Scientist: A lone histidine sits at one end of a largely helical, leucine-rich site on the phage gp6-like head-tail connector protein from Laribacter hongkongensis. A 94-residue minibinder is modelled against that site.

The target sequence is MAEPVTLEEARLHLRVDHTDEDALIGSLIIAARELAEHETGRVFSTDWPAGDVPASIRQWMLLTIGTLYANRETLVQGQQTELPRSVCDGLLDPWRTYT

The starting binder is SEEEDERRLAEISREFRELWREFGGLRRARDASPEEREEFRRRFRRLAREYYELYGRLSRRARRARRPPPRILDDPELQRLFARLMVLYIRLRQ

Computed backbone of the complex, before any changes:
């Protein structure tokens, strides 16, 4: 299964106009997907085998990728610039499972 | 130099594997101690900053030279390892 966010989509969101960091950005895409799967309690390849992951989850992933990419010093210093939790939860809450 | 950057990046890759070996199981424990969280976060932050810096330098240098980036930058194992450590780093903030 392909990742819900492609490298091309991530580069566009990050405003990156080259492919030099594709492997690094690829790592961020993987991390964002694993985080979203953890938060929702889902395996996306099982729940959406055609790759049609809901738009709100894809938006959450893009925001997470942007945060990790743009705020590398925040990661190093242990602080993060994040959206308010209510906004982030609102993107994922409709898709959470409670099994 | 480029050779030094590549050697250091290979060393960082090994340090990421060591870090995952030592702390990758904390997810299963659920009750990681504050000391374990702080040690992991401190070590990962230091390595991650250096990784970002080396990756950026090597990638830009290869682009200017119109050459493929060094093979270590395109290593799928390193990509997945870094992603897993990042996930652990974020989850242990809670």
């Amino acid at each position: 299964m392909a990742e819900p966010v492609t490298l091309e989509e991530a580069r566009l969101h990050l405003r990156v106009d080259h492919t030099d960091e594709d492997a690094l950005i690829g790592s961020l895409i993987i991390a964002a997907r694993e985080l979203a799967e953890h938060e929702t309690g889902r395996v996306f390849s099982t729940d959406w085998p055609a790759g049609d992951v809901p738009a709100s989850i894809r938006q959450w992933m893009l925001l997470t990728i942007g945060t990790l990419y743009a705020n590398r010093e925040t990661l190093v210093q242990g602080q993060q610039t994040e959206l308010p939790r209510s906004v982030c939860d609102g993107l994922l809450d409709p898709w959470r499972t409670y099994t | 130099s480029e050779e030094e950057d590549e050697r250091r990046l290979a060393e960082i890759s090994r340090e990421f594997r060591e870090l995952w070996r030592e702390f990758g199981g904390l997810r299963r424990a659920r009750d990681a101690s504050p000391e374990e969280r702080e040690e992991f976060r401190r070590r990962f932050r230091r390595l991650a900053r250096e990784y970002y810096e080396l990756y950026g330098r090597l990638s830009r240098r290869a682009r200017r030279a119109r050459r493929p980036p060094p093979r270590i930058l395109d290593d799928p194992e390193l990509q997945r390892l870094f992603a897993r450590l990042m996930v652990l780093y974020i989850r242990l903030r809670q």

Colleague: That histidine, the target's H38, hydrogen-bonds to the binder's R91. The binder's third helix runs along target S27, A31 and L35, while its second reaches the loops carrying D20 and L75. All structures and binding effects here are computed, and only experiments could confirm them.

Scientist: The first design has R to H at positions 27 and 45. The binder's R27, in a loop, has no lasting contact, and R45, in the second helix, grazes target L75 and G78. What happens?

Colleague: Predicted affinity is lower, and the complex has no reliable arrangement. Both mutations trade a long, charged side chain for a mostly neutral ring, but their effects can't be separated. The starting binder remains the parent sequence, the one that further mutations build on.

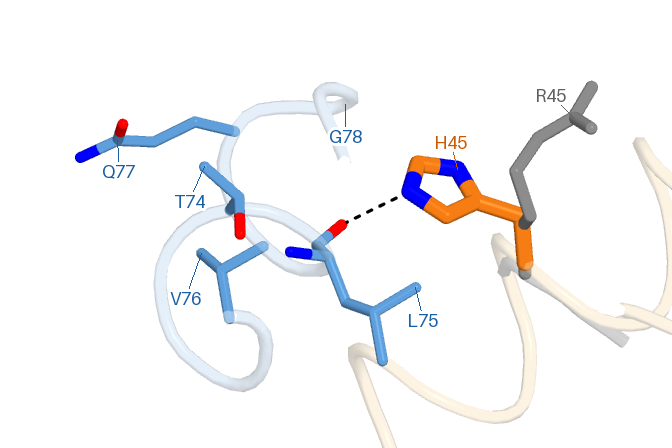
R to H at position 45 near target L75 and G78, with the old side chain gray, the new one orange and target residues blue. Only one of the repeated predictions is pictured each time, with dashes for its possible hydrogen bonds; the text follows the consensus of the predictions, so the two can differ.

Scientist: What about F to Y at position 82, in the third helix? The phenylalanine rests against target L24.

Colleague: Predicted affinity is higher, so this becomes the parent sequence. The tyrosine lies against target S27, and binder M86 gains contact with target L28, though binder Y55 loses a hydrogen bond to the backbone of target L24. A hydroxyl-bearing ring may suit this partly polar patch.

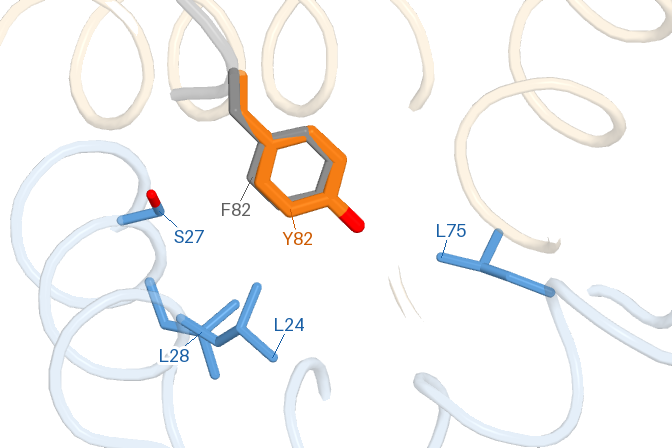
F to Y at position 82, with target L24, S27 and L28.

Scientist: Next is R to L at position 63 with V to I at position 87. R63 forms a salt bridge with target D20, and V87 sits against target A31 and L35.

Colleague: The pair gives much lower predicted affinity and no dependable model of the complex. Leucine cannot pair with a carboxylate, and isoleucine may crowd the target helix. Either could be responsible, and neither is kept.

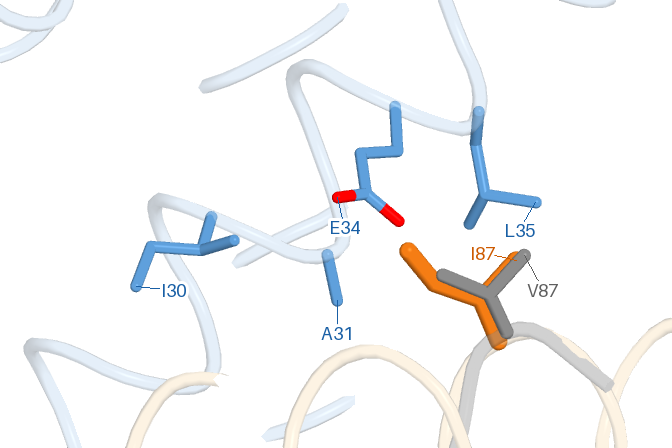
V to I at position 87, overlaid on the parent's pose beside target A31 and L35.

Scientist: And R to Y at position 63 alone, replacing that partner of target D20?

Colleague: Predicted affinity is far lower, with the binder's placement uncertain. Tyrosine is large and can hydrogen-bond but has no positive charge, which suggests that the salt bridge matters. The arginine stays.

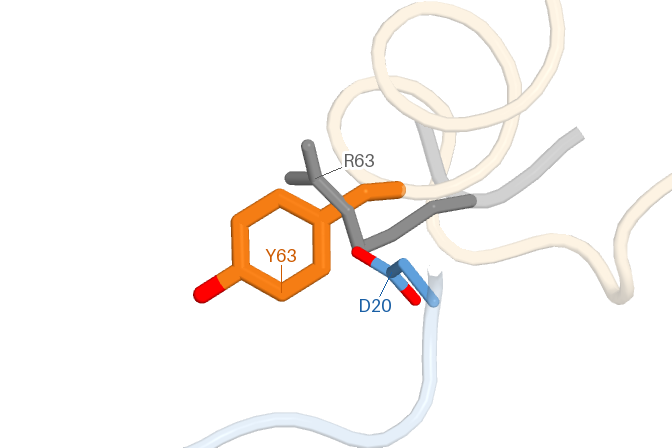
R to Y at position 63, with target D20.

Scientist: How does V to N at position 87 fare, where the valine meets target A31 and L35?

Colleague: It leaves predicted affinity much lower and the binding mode unresolved. Asparagine is close to valine in size, but its amide would probably lose water without finding partners on this nonpolar surface. Valine is retained.

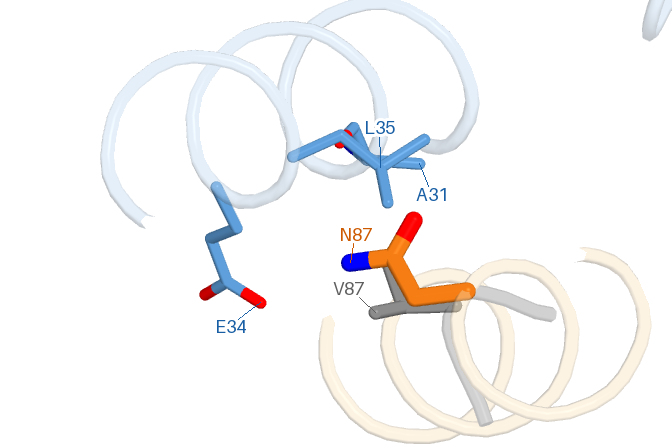
V to N at position 87, with target A31 and L35.

Scientist: Now take L to S at position 73 with I to M at position 90. L73, in a binder loop, brushes target A23, while I90 nestles against target L35, L68 and L83.

Colleague: No convincing complex emerges, and predicted affinity is far lower, so both are dropped. Serine removes nonpolar bulk from the loop, and methionine puts a flexible chain among the leucines. The blame can't be divided.

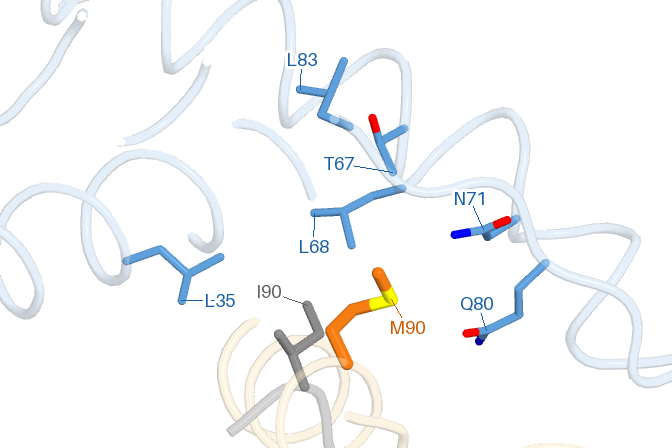
I to M at position 90, with target L35, L68 and L83.

Scientist: What of Q to Y at position 79? This third-helix glutamine touches target A23, and its backbone hydrogen-bonds to target S27.

Colleague: Predicted affinity is much lower, without a trustworthy pose. Tyrosine has the same backbone, but its rigid ring may not fit where the helices approach so closely. The parent sequence keeps its glutamine.

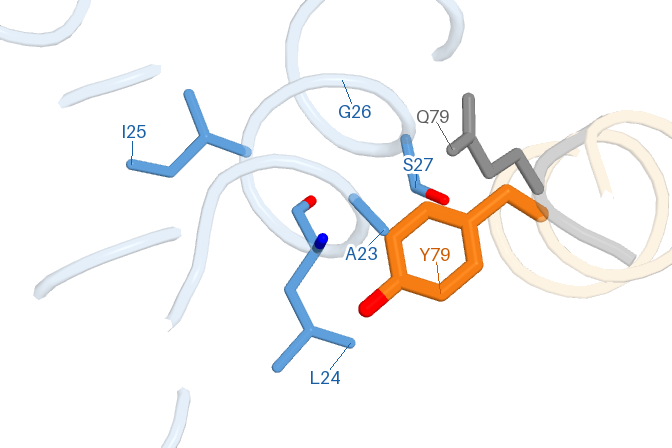
Q to Y at position 79, overlaid on the parent's pose near target A23 and S27.

Scientist: Suppose we combine R to M at position 49 with Q to F at position 79. R49 leans on target V76, and the binder's Q79 faces target A23 and S27.

Colleague: Here too predicted affinity is far lower and the docking uncertain, so neither carries forward. That fits a ring being unwelcome at position 79, although losing the charge at position 49 could contribute.

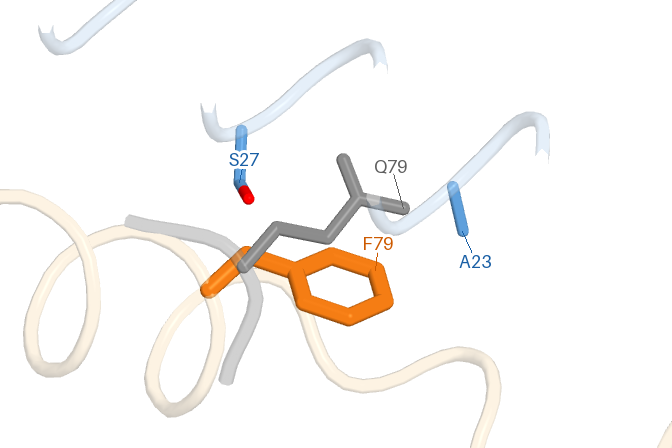
Q to F at position 79, with target A23 and S27.

Scientist: Another design has V to I at position 87 and R to K at position 93. V87 contacts target A31 and L35, and R93 skims target Q80, T81 and E82.

Colleague: This pair is set aside, with much lower predicted affinity and no settled pose. Lysine preserves the charge at a light contact, so suspicion falls on isoleucine's extra bulk, which also appears in the earlier pair. Neither design isolates it, though.

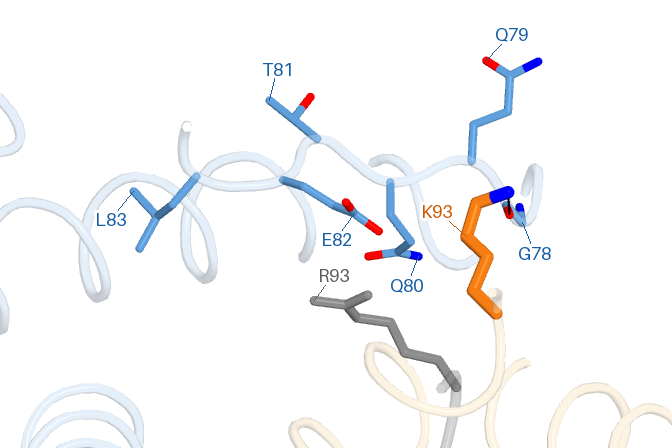
R to K at position 93, with target Q80, T81 and E82.

Scientist: What does I to K at position 90 do? The isoleucine lies among target L35, L68 and L83.

Colleague: Predicted affinity is about the same, and the parent sequence stands. Lysine keeps contact with target L68 and forms a salt bridge with target E82, while binder R93 gains a hydrogen bond to target Q80. Its long carbon stem and charged tip plausibly make up for the lost leucine contacts.

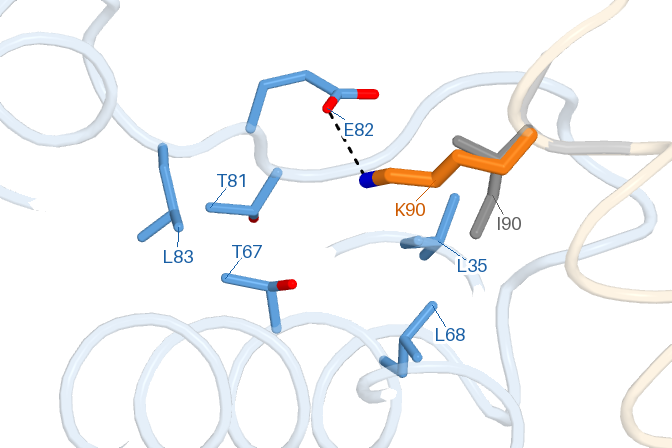
I to K at position 90, with target L35, L68 and E82.

Scientist: And I to S at position 90, facing those same leucines?

Colleague: With serine, predicted affinity is far lower and the binder has no well-defined placement. It is probably too short either to cover target L68 or to reach E82, as lysine does. Isoleucine stays.

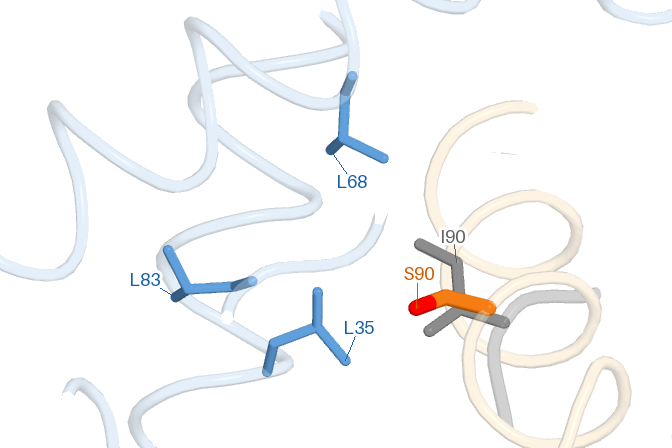
I to S at position 90, with target L35, L68 and L83.

Scientist: Consider M to L at position 86, in the third helix. The methionine presses against target L28.

Colleague: Predicted affinity is higher, making this the new parent sequence. The leucine only lightly meets target L28, A31 and L75, so its own contacts hardly explain the gain. Elsewhere, binder A48 replaces R49 against target V76, Y52 reaches target E73, and Y55 hydrogen-bonds to the backbone of target D20. The shorter side chain may let the helices settle differently.

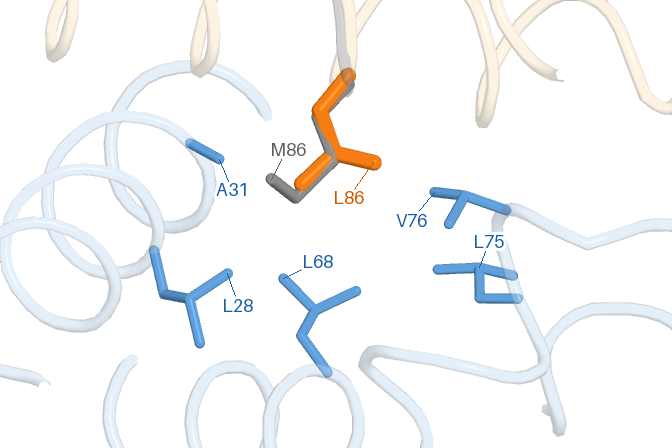
M to L at position 86, with target L28, A31 and L75.

Scientist: What about Y to F at position 82 with R to H at position 93? Y82 now just grazes target S27 and V76, and R93 lies against target E82.

Colleague: Together they give lower predicted affinity and aren't adopted. The phenylalanine contacts target S27, the histidine meets target Q80 instead of E82, and binder Y52 loses target E73. The reversal agrees with the earlier preference for tyrosine, but removing a positive charge near a glutamate could also cost something.

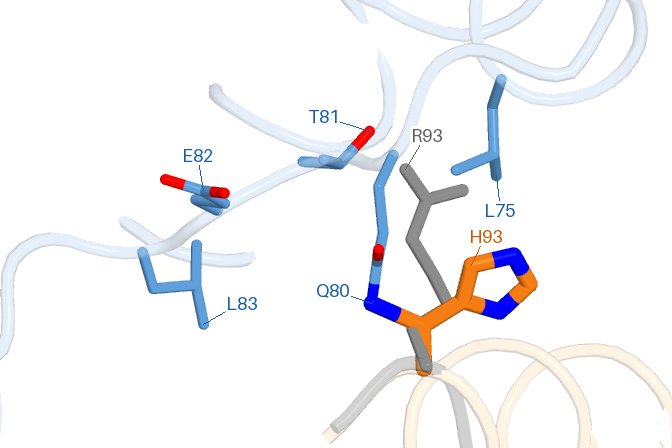
R to H at position 93, with target Q80 and E82.

Scientist: Then there's S to G at position 59, in the second helix. The serine hydrogen-bonds to the backbone of target D20.

Colleague: Predicted affinity is essentially unchanged, so serine remains in the parent sequence. Glycine makes only faint contact with target D20, and binder Y55 also loses its hydrogen bond there. Those backbone bonds appear dispensable, perhaps because water can replace them.

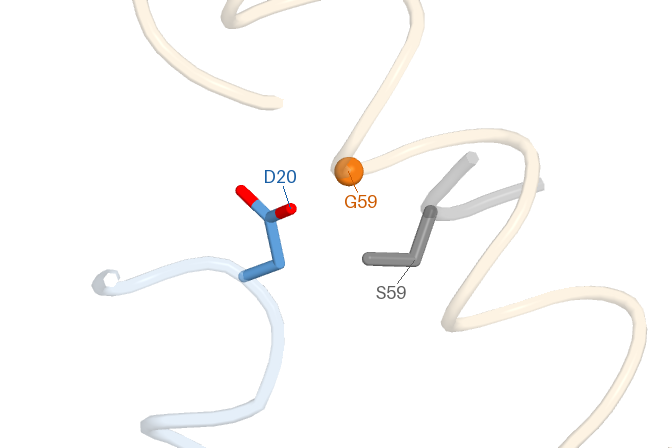
S to G at position 59, with target D20.

Scientist: How about A to E at position 10, a first-helix residue with no persistent target contact?

Colleague: It makes no real difference to predicted affinity and isn't kept. The glutamate also stays clear of the target, so its charge presumably faces solvent.

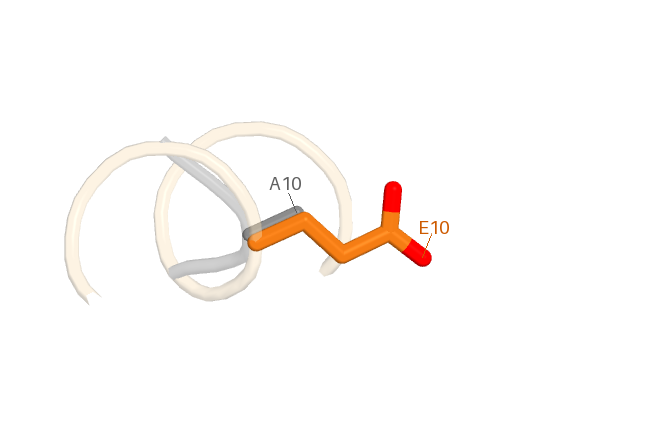
A to E at position 10, with no target residue close enough to draw.

Scientist: With leucine now at position 86, what does Q to Y at position 79 do? The glutamine still touches target A23, with its backbone bonded to target S27.

Colleague: Once more, predicted affinity is much lower and no pose is reliable. The ring seems hard to accommodate in either background, so glutamine remains.

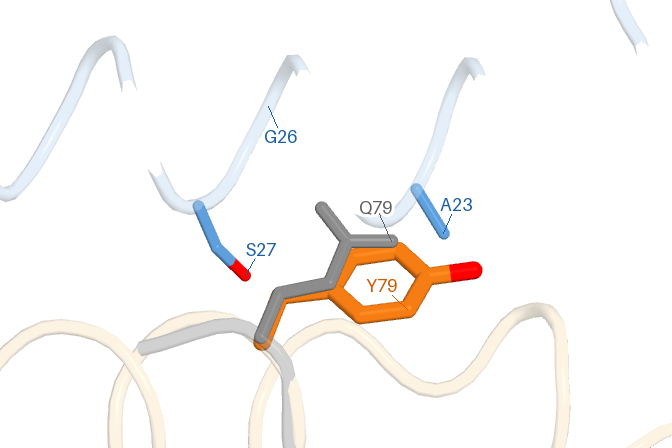
Q to Y at position 79, with target A23, G26 and S27.

Scientist: Take Y to T at position 55 with S to G at position 59. Y55 covers target E21, A23 and L24 and hydrogen-bonds to the backbones of D20 and A23. S59 also bonds to the backbone of target D20.

Colleague: Predicted affinity is higher, and both mutations enter the parent sequence. Threonine contacts target A23, and glycine just brushes D20. The binder's F44 now meets target L75, its R49 forms a salt bridge with target E73, and its Y51 hydrogen-bonds to target S27. Since glycine alone is neutral, threonine probably drives the gain, possibly with glycine's help. Removing the ring may let the second helix seat better.

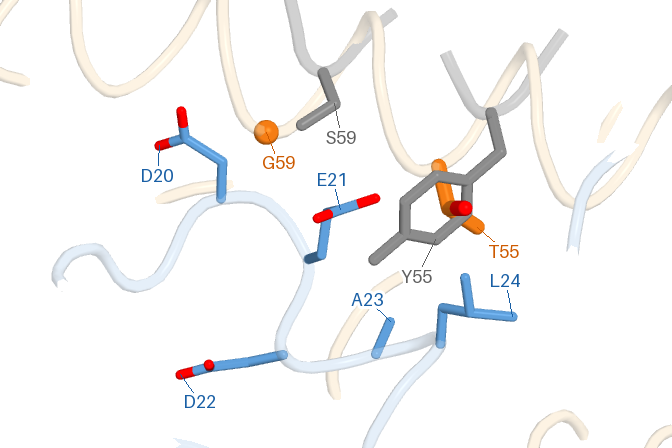
Y to T at position 55 and S to G at position 59, with target D20, E21, A23 and L24.

Scientist: What follows from A to G at position 83? This third-helix alanine fits against target I30 and A31.

Colleague: Predicted affinity is far lower, so alanine stays. Glycine scarcely reaches target S27 and A31, binder R49 loses its salt bridge to target E73, and binder L86 parts from target L75. The methyl group probably fills a snug space while also steadying the helix.

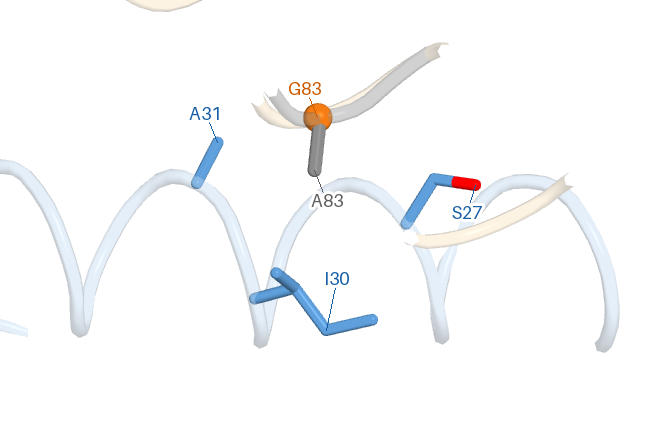
A to G at position 83, with target S27, I30 and A31.

Scientist: And R to K at position 60, where the second-helix arginine touches target D20?

Colleague: Predicted affinity is about level, and the parent sequence is unchanged. Lysine touches target D20 too, so either long, positive side chain seems to serve.

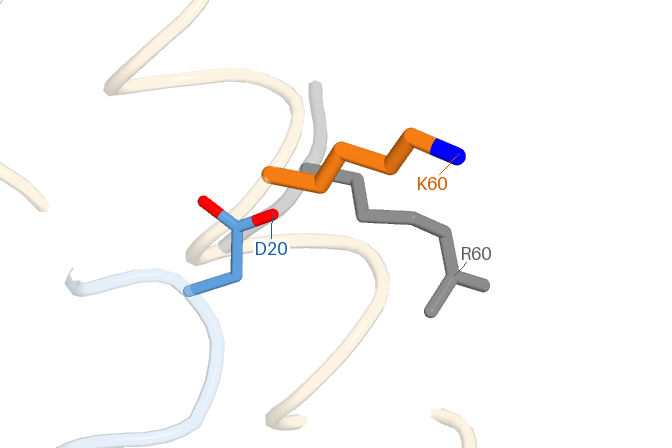
R to K at position 60, with target D20.

Scientist: Which design comes out best overall?

Colleague: The one with F to Y at position 82, M to L at position 86, Y to T at position 55 and S to G at position 59. Its predicted affinity is much higher than the starting binder's, and its interface is modelled with confidence.

Its sequence is SEEEDERRLAEISREFRELWREFGGLRRARDASPEEREEFRRRFRRLAREYYELTGRLGRRARRARRPPPRILDDPELQRLYARLLVLYIRLRQ

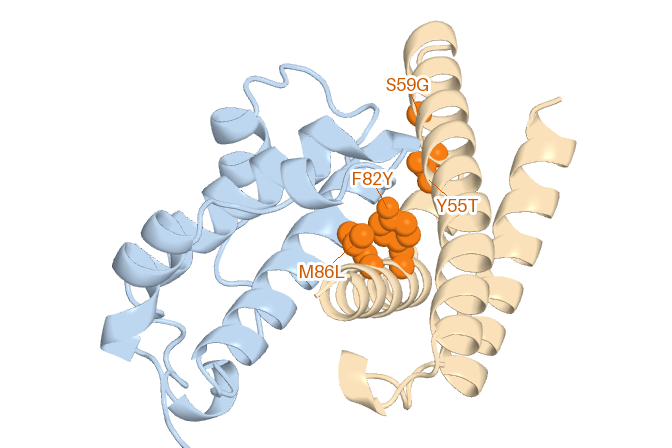
The final complex, with the target pale blue, the binder pale orange and side chains that differ from the start as orange spheres.

Scientist: So what does this target want from a binder?

Colleague: The predictions favor a closely fitted third helix, with alanine at position 83 against target I30 and A31, valine at 87 against A31 and L35, and leucine at 86 against L68 and L75. Position 90 needs enough length to reach target L68, from isoleucine or a lysine that also pairs with E82. Glutamine at 79 and tyrosine at 82 suit the area around target S27.

Around that core, they favor arginine at 63 for target D20 and threonine at 55, alongside glycine at 59. The best model also pairs binder R49 with target E73 and binder R91 with target H38, though neither is tested alone. They argue against rings at 79, glycine at 83, asparagine and probably isoleucine at 87, serine at 90, and removing the positive charge at 63.